# Nanobody mutations against an archaeal ArnR1-like protein

The target was an ArnR1-like winged helix-turn-helix domain-containing protein from unclassified Archaea.

Target sequence: MDSSLEQVLGDDEINNLIITVLSDMNAMIIFNQISNSSINSEKVYFYISDAVTKKDYEAGLNKLVKLGMIRLEQDEISLTYKAIQVGNYIRNNL

Starting nanobody, numbered sequentially along the chain: QVQLVESGGGLVQPGRSLRLSCAASGYTVSSQVSAWYRQAPGKQRELVASIFSSGTTIYADSVKGRFTISRDNGKNTVYLQMNSLKPEDTAVYYCNVGFTPYWGQGTQVTVSS

Folding the sequences together gives this model.
Amino acid sequence: MDSSLEQVLGDDEINNLIITVLSDMNAMIIFNQISNSSINSEKVYFYISDAVTKKDYEAGLNKLVKLGMIRLEQDEISLTYKAIQVGNYIRNNL
Amino acid sequence: QVQLVESGGGLVQPGRSLRLSCAASGYTVSSQVSAWYRQAPGKQRELVASIFSSGTTIYADSVKGRFTISRDNGKNTVYLQMNSLKPEDTAVYYCNVGFTPYWGQGTQVTVSS
């Protein structure tokens, strides 16, 4: 259990995360497909497979996991509390 | 189907300016986030600037104060004004609207004396 990913983030931390995700095109495209608390990884890949290779897709997924933006468990992708805070910030401020 | 057409690149000397354009169809630029990316040979594609639907902008540190992203909603077009160009800005520049997985051919910018 990584409880450090459940902390309330300040505005500077959120803005840095936004820039980091935007800087990795594969990560950002994948993140844009995740609109609920859980989605199958194969379904996400299917929607964008015309634009990314499987290798690049897996690299983008791994980036999002490493940043603490998603959990990937048995091919199911879910958002973390960190990602929810980022999404709320974008909706309220951007 | 989304179509993005980048234009305005060229060969210029250091210190000069260029203005890139991205004409979009299939997406409305006023209601979507738009971004410019660039890719130099042998390097990963990197974010240059973003403009959100609110008009809020974000820039990479390497271009702050020199580059300005803007949009013209009437023309459904996103712009990148690039001032004080440096050799390090040499790259193919790509635009993206709505964070779609589709990219155009890009526009080449070459800054060389």
């Amino acid at each position: 259990m990584d409880s450090s990913l459940e902390q309330v983030l300040g505005d500077d931390e959120i803005n840095n995360l936004i820039i980091t995700v935007l800087s990795d095109m594969n990560a950002m495209i994948i993140f844009n497909q995740i609109s609920n608390s859980s989605i199958n990884s194969e379904k996400v890949y299917f929607y964008i497979s015309d634009a990314v290779t499987k290798k690049d897709y897996e690299a983008g997924l791994n980036k999002l996991v490493k940043l603490g933006m998603i959990r990937l468990e048995q091919d199911e992708i879910s958002l973390t509390y960190k990602a929810i805070q980022v999404g709320n910030y974008i909706r309220n401020n951007l | 189907q989304v179509q993005l057409v980048e234009s305005g690149g060229g060969l210029v000397q250091p210190g000069r300016s260029l203005r890139l354009s991205c004409a979009a169809s299939g997406y409305t630029v006023s209601s979507q986030v738009s971004a410019w990316y660039r890719q130099a040979p042998g390097k990963q594609r990197e974010l240059v600037a973003s403009i959100f639907s609110s008009g809020t902008t974000i820039y990479a540190d390497s271009v702050k104060g020199r580059f300005t992203i803007s949009r013209d909603n009437g023309k459904n077009t996103v712009y990148l004004q690039m001032n004080s160009l440096k050799p390090e800005d040499t790259a193919v520049y790509y635009c993206n609207v709505g964070f779609t997985p589709y990219w155009g051919q890009g526009t080449q910018v070459t800054v060389s004396s």

All structures and binding outcomes here were predicted by a model, and none was measured.

## 1. F99W

Phe99, in the binder's CDR3, rested against target Leu22, Met28 and Asn32. For F99W, the model expected binding to hold, so the starting design remained the current lead. Tryptophan kept those partners and also reached target Phe31, suggesting room for a larger ring but little benefit from one.

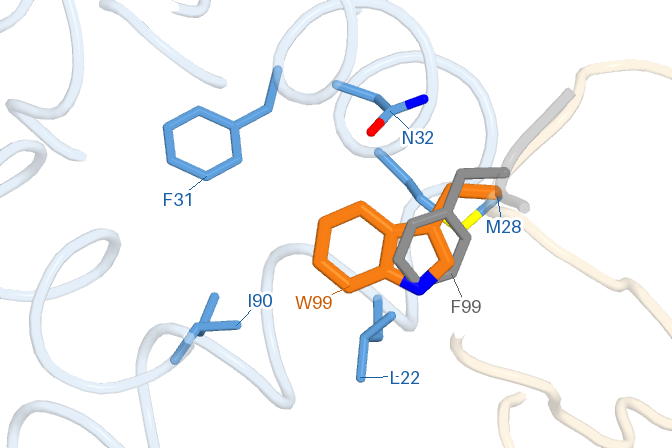
F99W, with the old side chain in gray, the new one in orange, and target Leu22, Met28, Phe31, Asn32 and Ile90 in blue. Dashes in these pictures mark polar contacts in a single prediction; the description keeps to bonds found in a majority of the models.

## 2. S53R

Ser53 in CDR2 only grazed Leu94, the target's last residue. S53R was a predicted improvement on the current lead and was carried forward. Arginine made light contact with target Arg91 and Leu94. Its charge may suit the target's C-terminal carboxylate, although such faint contacts did not establish a reason.

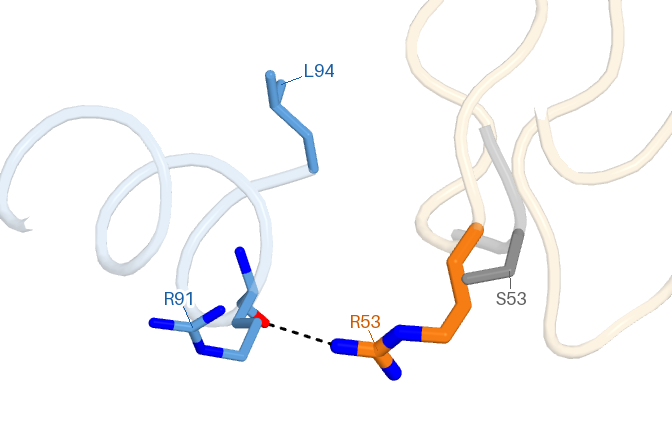
S53R beside target Arg91 and Leu94.

## 3. S54M + I58F

In CDR2, Ser54 lay against target Leu94, while Ile58 brushed target Ile19 and Leu22. This mutant's predicted affinity came out about even with the current lead, and neither mutation was kept. Met54 contacted target Asn93 and Leu94, forming a backbone hydrogen bond with the latter. Phe58 met target Ile18 and Ile19, and binder Phe52 reached target Ile90. The added contacts apparently brought no net benefit.

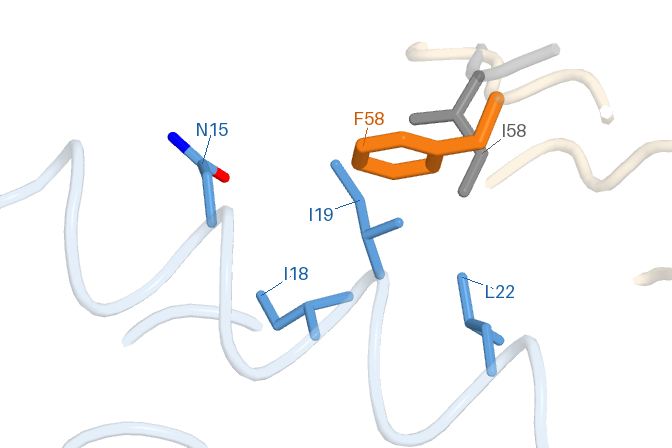
I58F near target Asn15, Ile18, Ile19 and Leu22.

## 4. R53K

Binder Arg53 lightly touched target Arg91 and Leu94. The computed verdict on R53K was essentially unchanged binding, and arginine stayed. Lysine retained only the faint Leu94 contact, suggesting that either long, positively charged side chain could serve here.

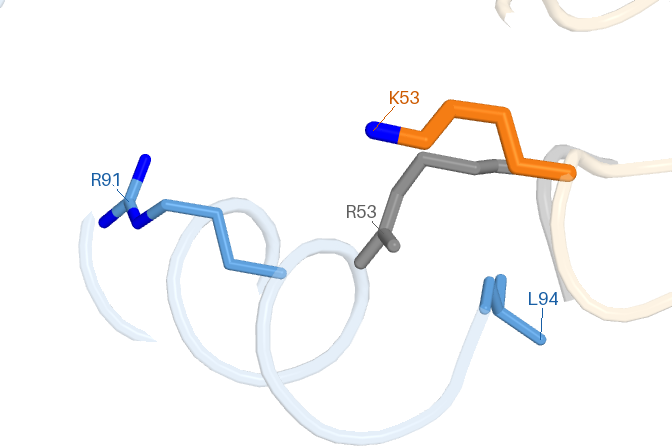
R53K beside target Arg91 and Leu94.

## 5. I58S + T100P

Binder Ile58 skimmed target Ile19 and Leu22, and Thr100 in CDR3 skimmed target Ile29. For this pair, the model expected binding to fall, and the current lead stood. The mutant could not be placed reliably on the target. Serine may have removed useful hydrophobic surface, or proline may have distorted CDR3, but their effects were not separated.

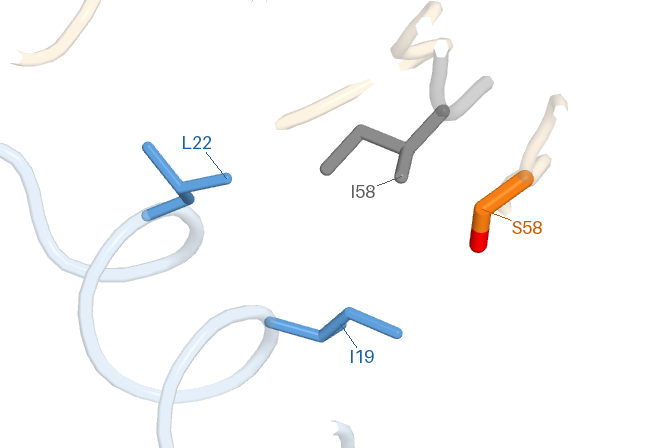
I58S with target Ile19 and Leu22.

## 6. R53L + G98Y

Binder Arg53 had marginal contact with target Arg91 and Leu94, as did CDR3 Gly98 with target Asn32. The pair was a large predicted regression from the current lead and was dropped. The modelled arrangement was too uncertain to assign contacts. Losing the charge at position 53, crowding position 98 with a ring, or both could have been responsible.

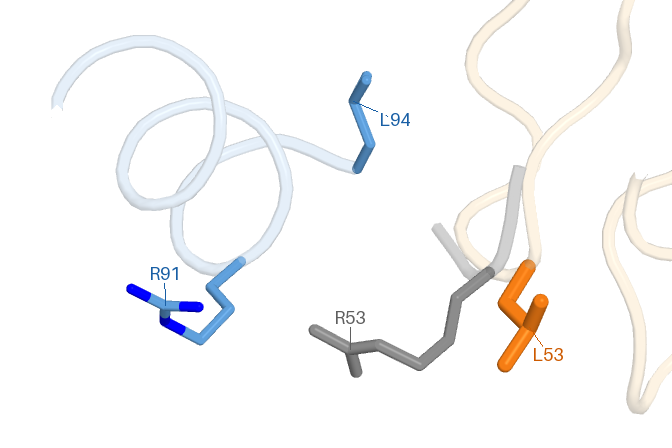
R53L with target Arg91 and Leu94.

## 7. T28D + P101K

Thr28 in CDR1 had no consistent target partner, while Pro101 in CDR3 sat against target Ile29, Ile48 and Ala51. The mutant's predicted affinity came out ahead, and it became the current lead.

Lys101 kept the Ile48 and Ala51 contacts, formed a salt bridge with target Asp50 and hydrogen-bonded to the backbone of target Tyr47. Binder Tyr102 lost its own hydrogen bond to Asp50 and its contact with Ala51. Since Asp28 still had no steady partner, the new charge pair was a plausible explanation, though neither mutation was tested alone.

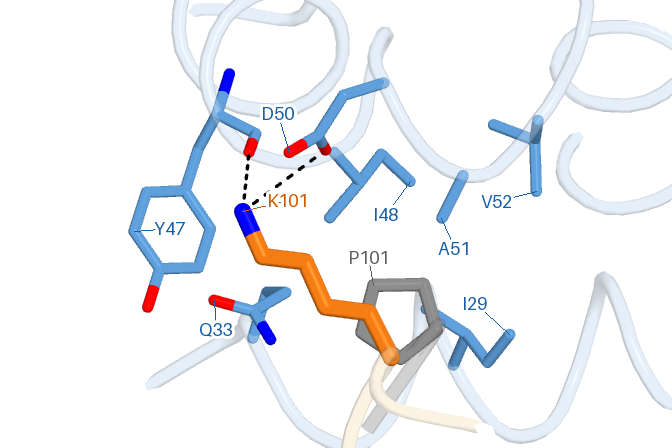
P101K among target residues including Ile29, Tyr47, Ile48, Asp50 and Ala51.

## 8. S54N + G98F

Binder Ser54 leaned on target Leu94, and binder Gly98 just reached target Asn32. The model's verdict was reduced binding, so the pair was set aside. Asn54 kept the Leu94 contact and hydrogen-bonded to the target backbone at Asn93 and Leu94, while Phe98 still only grazed Asn32. These contacts did not explain the decline. Both mutants with a ring at position 98 fared poorly, hinting that CDR3 needed glycine's size or flexibility, but each carried a second mutation.

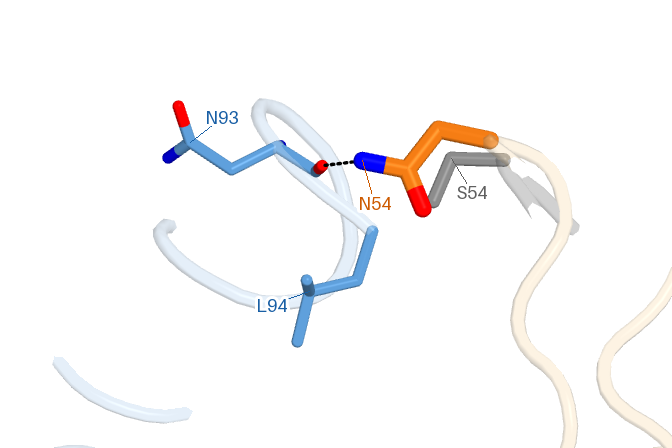
S54N beside target Asn93 and Leu94.

## 9. S50N

Ser50 in CDR2 made slight contact with target Leu22. For S50N, the model expected binding to fall sharply, and serine was retained. Asparagine touched Leu22 just as lightly, but CDR3 contacts shifted. Binder Thr100 settled against target Met28 and Ile29, while binder Lys101 lost its links to target Tyr47, Asp50 and Ala51. The larger side chain may have altered how the whole nanobody sat.

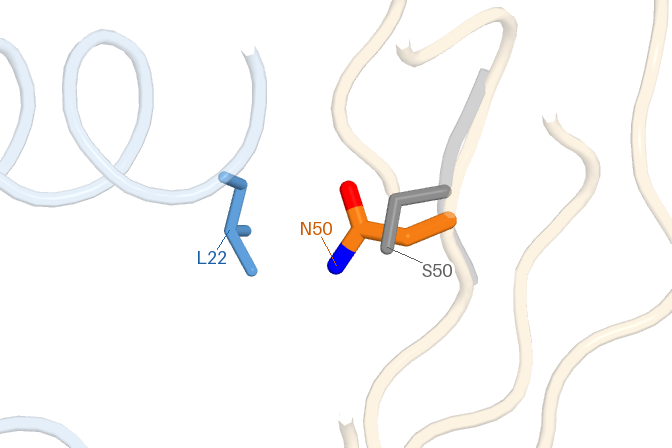
S50N next to target Leu22.

## 10. K101G

Binder Lys101 paired with target Asp50, hydrogen-bonded to the Tyr47 backbone and lay against Ile48 and Ala51. K101G was a predicted step back from the current lead and was not kept. Glycine only brushed target Ile29 and Ala51. This single mutation supported a role for the lysine side chain, probably through both its charge and its reach.

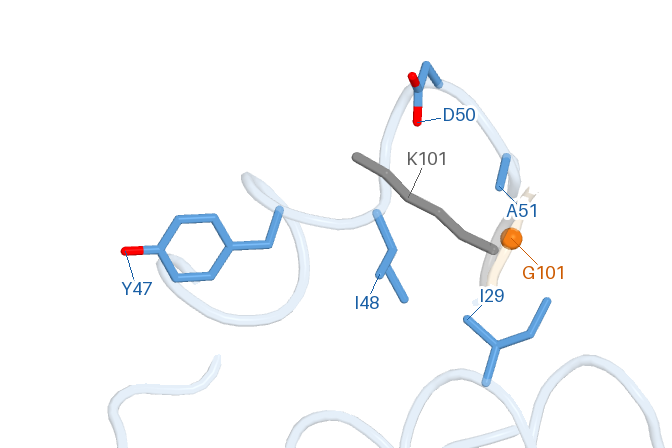
K101G with target Ile29, Tyr47, Ile48, Asp50 and Ala51.

## 11. R53H

In the current lead, Arg53 hydrogen-bonded to the backbone of target Arg91 and rested on target Leu94. The computed affinity of R53H came out behind, so arginine stayed. Histidine lost the hydrogen bond and scarcely reached Leu94, although binder Leu47 gained contact with target Ser23. A shorter, mostly neutral ring seemed a poor substitute for a flexible cation.

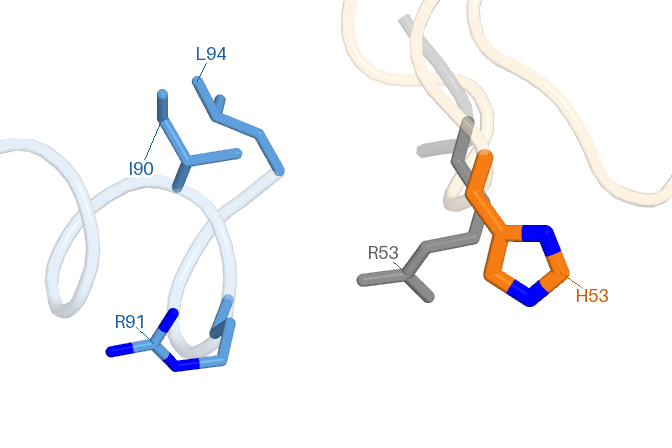
R53H near target Ile90, Arg91 and Leu94.

## 12. V33R

Val33 in CDR1 made no lasting contact with the target. The predicted verdict on V33R was greatly improved binding, and this mutant became the current lead. Arg33 and binder Phe52 both closed against target Leu22, and binder Phe99 reached target Ile90, while binder Tyr37 lost contact with target Met28. Arginine formed no salt bridge, so its length may have mattered most, helping to enclose Leu22.

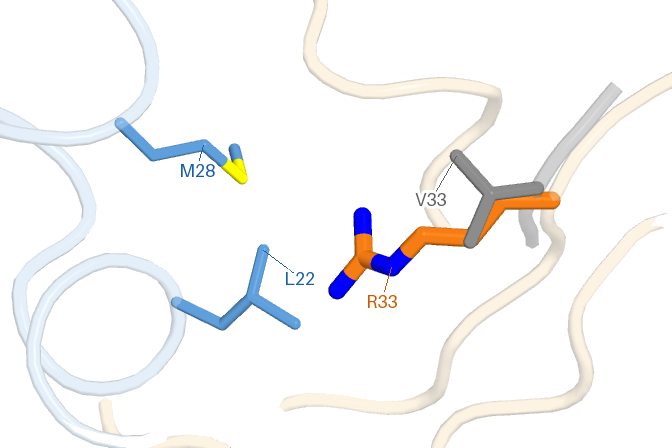
V33R with target Leu22 and Met28.

## 13. F99G

Binder Phe99 now lay among target Leu22, Met28, Asn32 and Ile90. For F99G, the model expected binding to fall steeply, and the mutation was discarded. No dependable bound structure emerged. Removing the ring probably left this largely hydrophobic patch unfilled and may also have loosened CDR3.

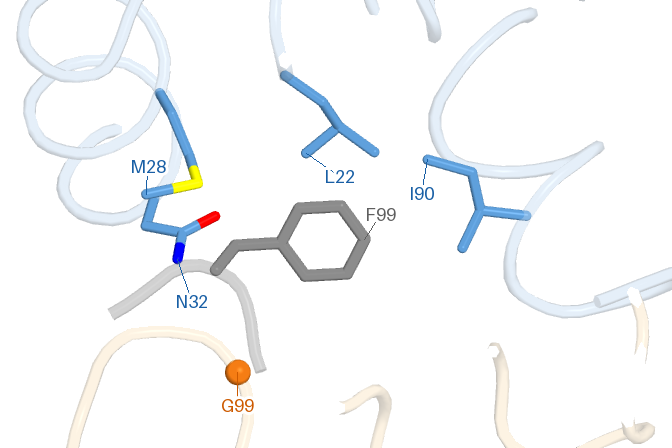
F99G with target Leu22, Met28, Asn32 and Ile90.

## 14. R53W

Binder Arg53 sat against target Leu94. R53W was a large modelled regression from the current lead and was rejected. Tryptophan contacted target Ile90 and Leu94 and hydrogen-bonded to the Leu94 backbone. However, binder Ser54 lost its Leu94 contact, and binder Arg45 lost target Met25. The bulky, uncharged ring may have gained its own contacts at the expense of the wider fit.

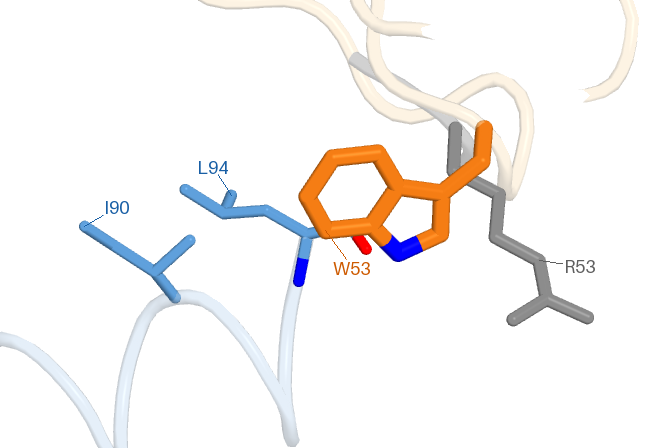
R53W beside target Ile90 and Leu94.

## 15. Q32S + T100S

Gln32 in CDR1 had no regular target contact, and binder Thr100 grazed target Met28, Ile29 and Asn32. The mutant's predicted affinity came out behind the current lead, and neither mutation was adopted. Ser32 remained unengaged, while Ser100 met Met28 and hydrogen-bonded to Asn32. Binder Tyr37 and Trp103 also gained Met28, but binder Phe99 lost target Leu22, Met28 and Asn32. Dislodging that ring probably outweighed the gains, whichever mutation caused it.

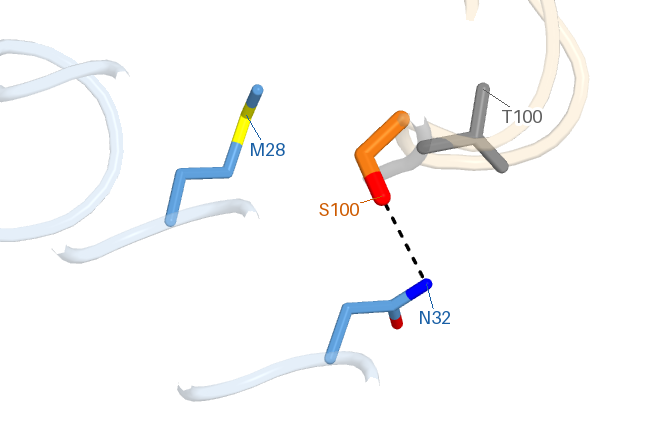
T100S next to target Met28 and Asn32.

## 16. S34T + F99Y

Ser34 in CDR1 lacked a stable target contact, while binder Phe99 touched target Leu22, Met28, Asn32 and Ile90. The model's verdict was improved binding, and both mutations were kept. Tyr99 preserved the ring's partners, and Thr34 gained none. Binder Arg53 and Ser54 each acquired a backbone-to-backbone hydrogen bond with target Leu94. A subtle repositioning of CDR2 may have helped, but the gain could not be assigned to either mutation.

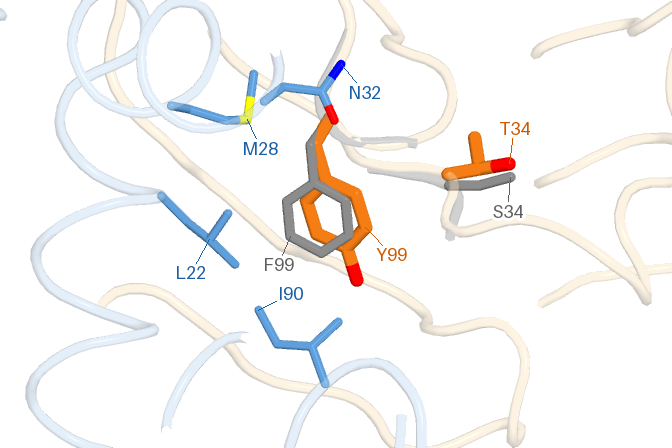
S34T + F99Y with target Leu22, Met28, Asn32 and Ile90.

## Final design and what the target favored

The best design was mutant 16, carrying T28D + V33R + S34T + S53R + F99Y + P101K. It was predicted to bind far better than the starting nanobody, with a confidently modelled interface.

Final sequence: QVQLVESGGGLVQPGRSLRLSCAASGYDVSSQRTAWYRQAPGKQRELVASIFRSGTTIYADSVKGRFTISRDNGKNTVYLQMNSLKPEDTAVYYCNVGYTKYWGQGTQVTVSS

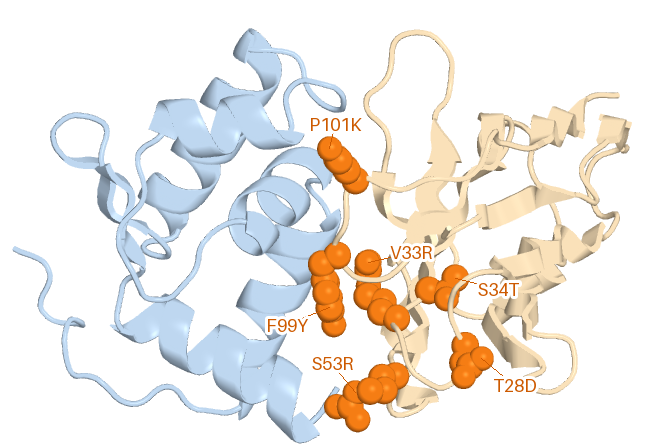
The final complex, with the target in pale blue, the binder in pale orange and side chains that differ from the start as orange spheres.

The predictions favored a binder that covered the hydrophobic helical surface around target Leu22. This called for an aromatic ring at binder position 99, where Phe, Trp and Tyr were all accommodated, and the long side chain of Arg33. Binder Leu47 and Phe52 also covered Leu22, and Tyr37 hydrogen-bonded to its backbone. Framework Arg45 and Trp103 rested on target Met25. These supporting positions were never varied.

Elsewhere, the model preferred long, positively charged binder side chains: Lys101 opposite target Asp50, and Arg or Lys at position 53 near the target's C-terminus, where the CDR2 backbone hydrogen-bonded to Leu94.

The predictions argued against glycine at binder positions 99 and 101, His or Trp at 53, and enlarging Ser50 to Asn. Aromatic residues at 98, I58S + T100P and Q32S + T100S were also disfavored, though only on evidence from double mutants. Extra contacts did not improve predicted binding when they came with the loss of the ring's contacts at 99 or the salt bridge at 101.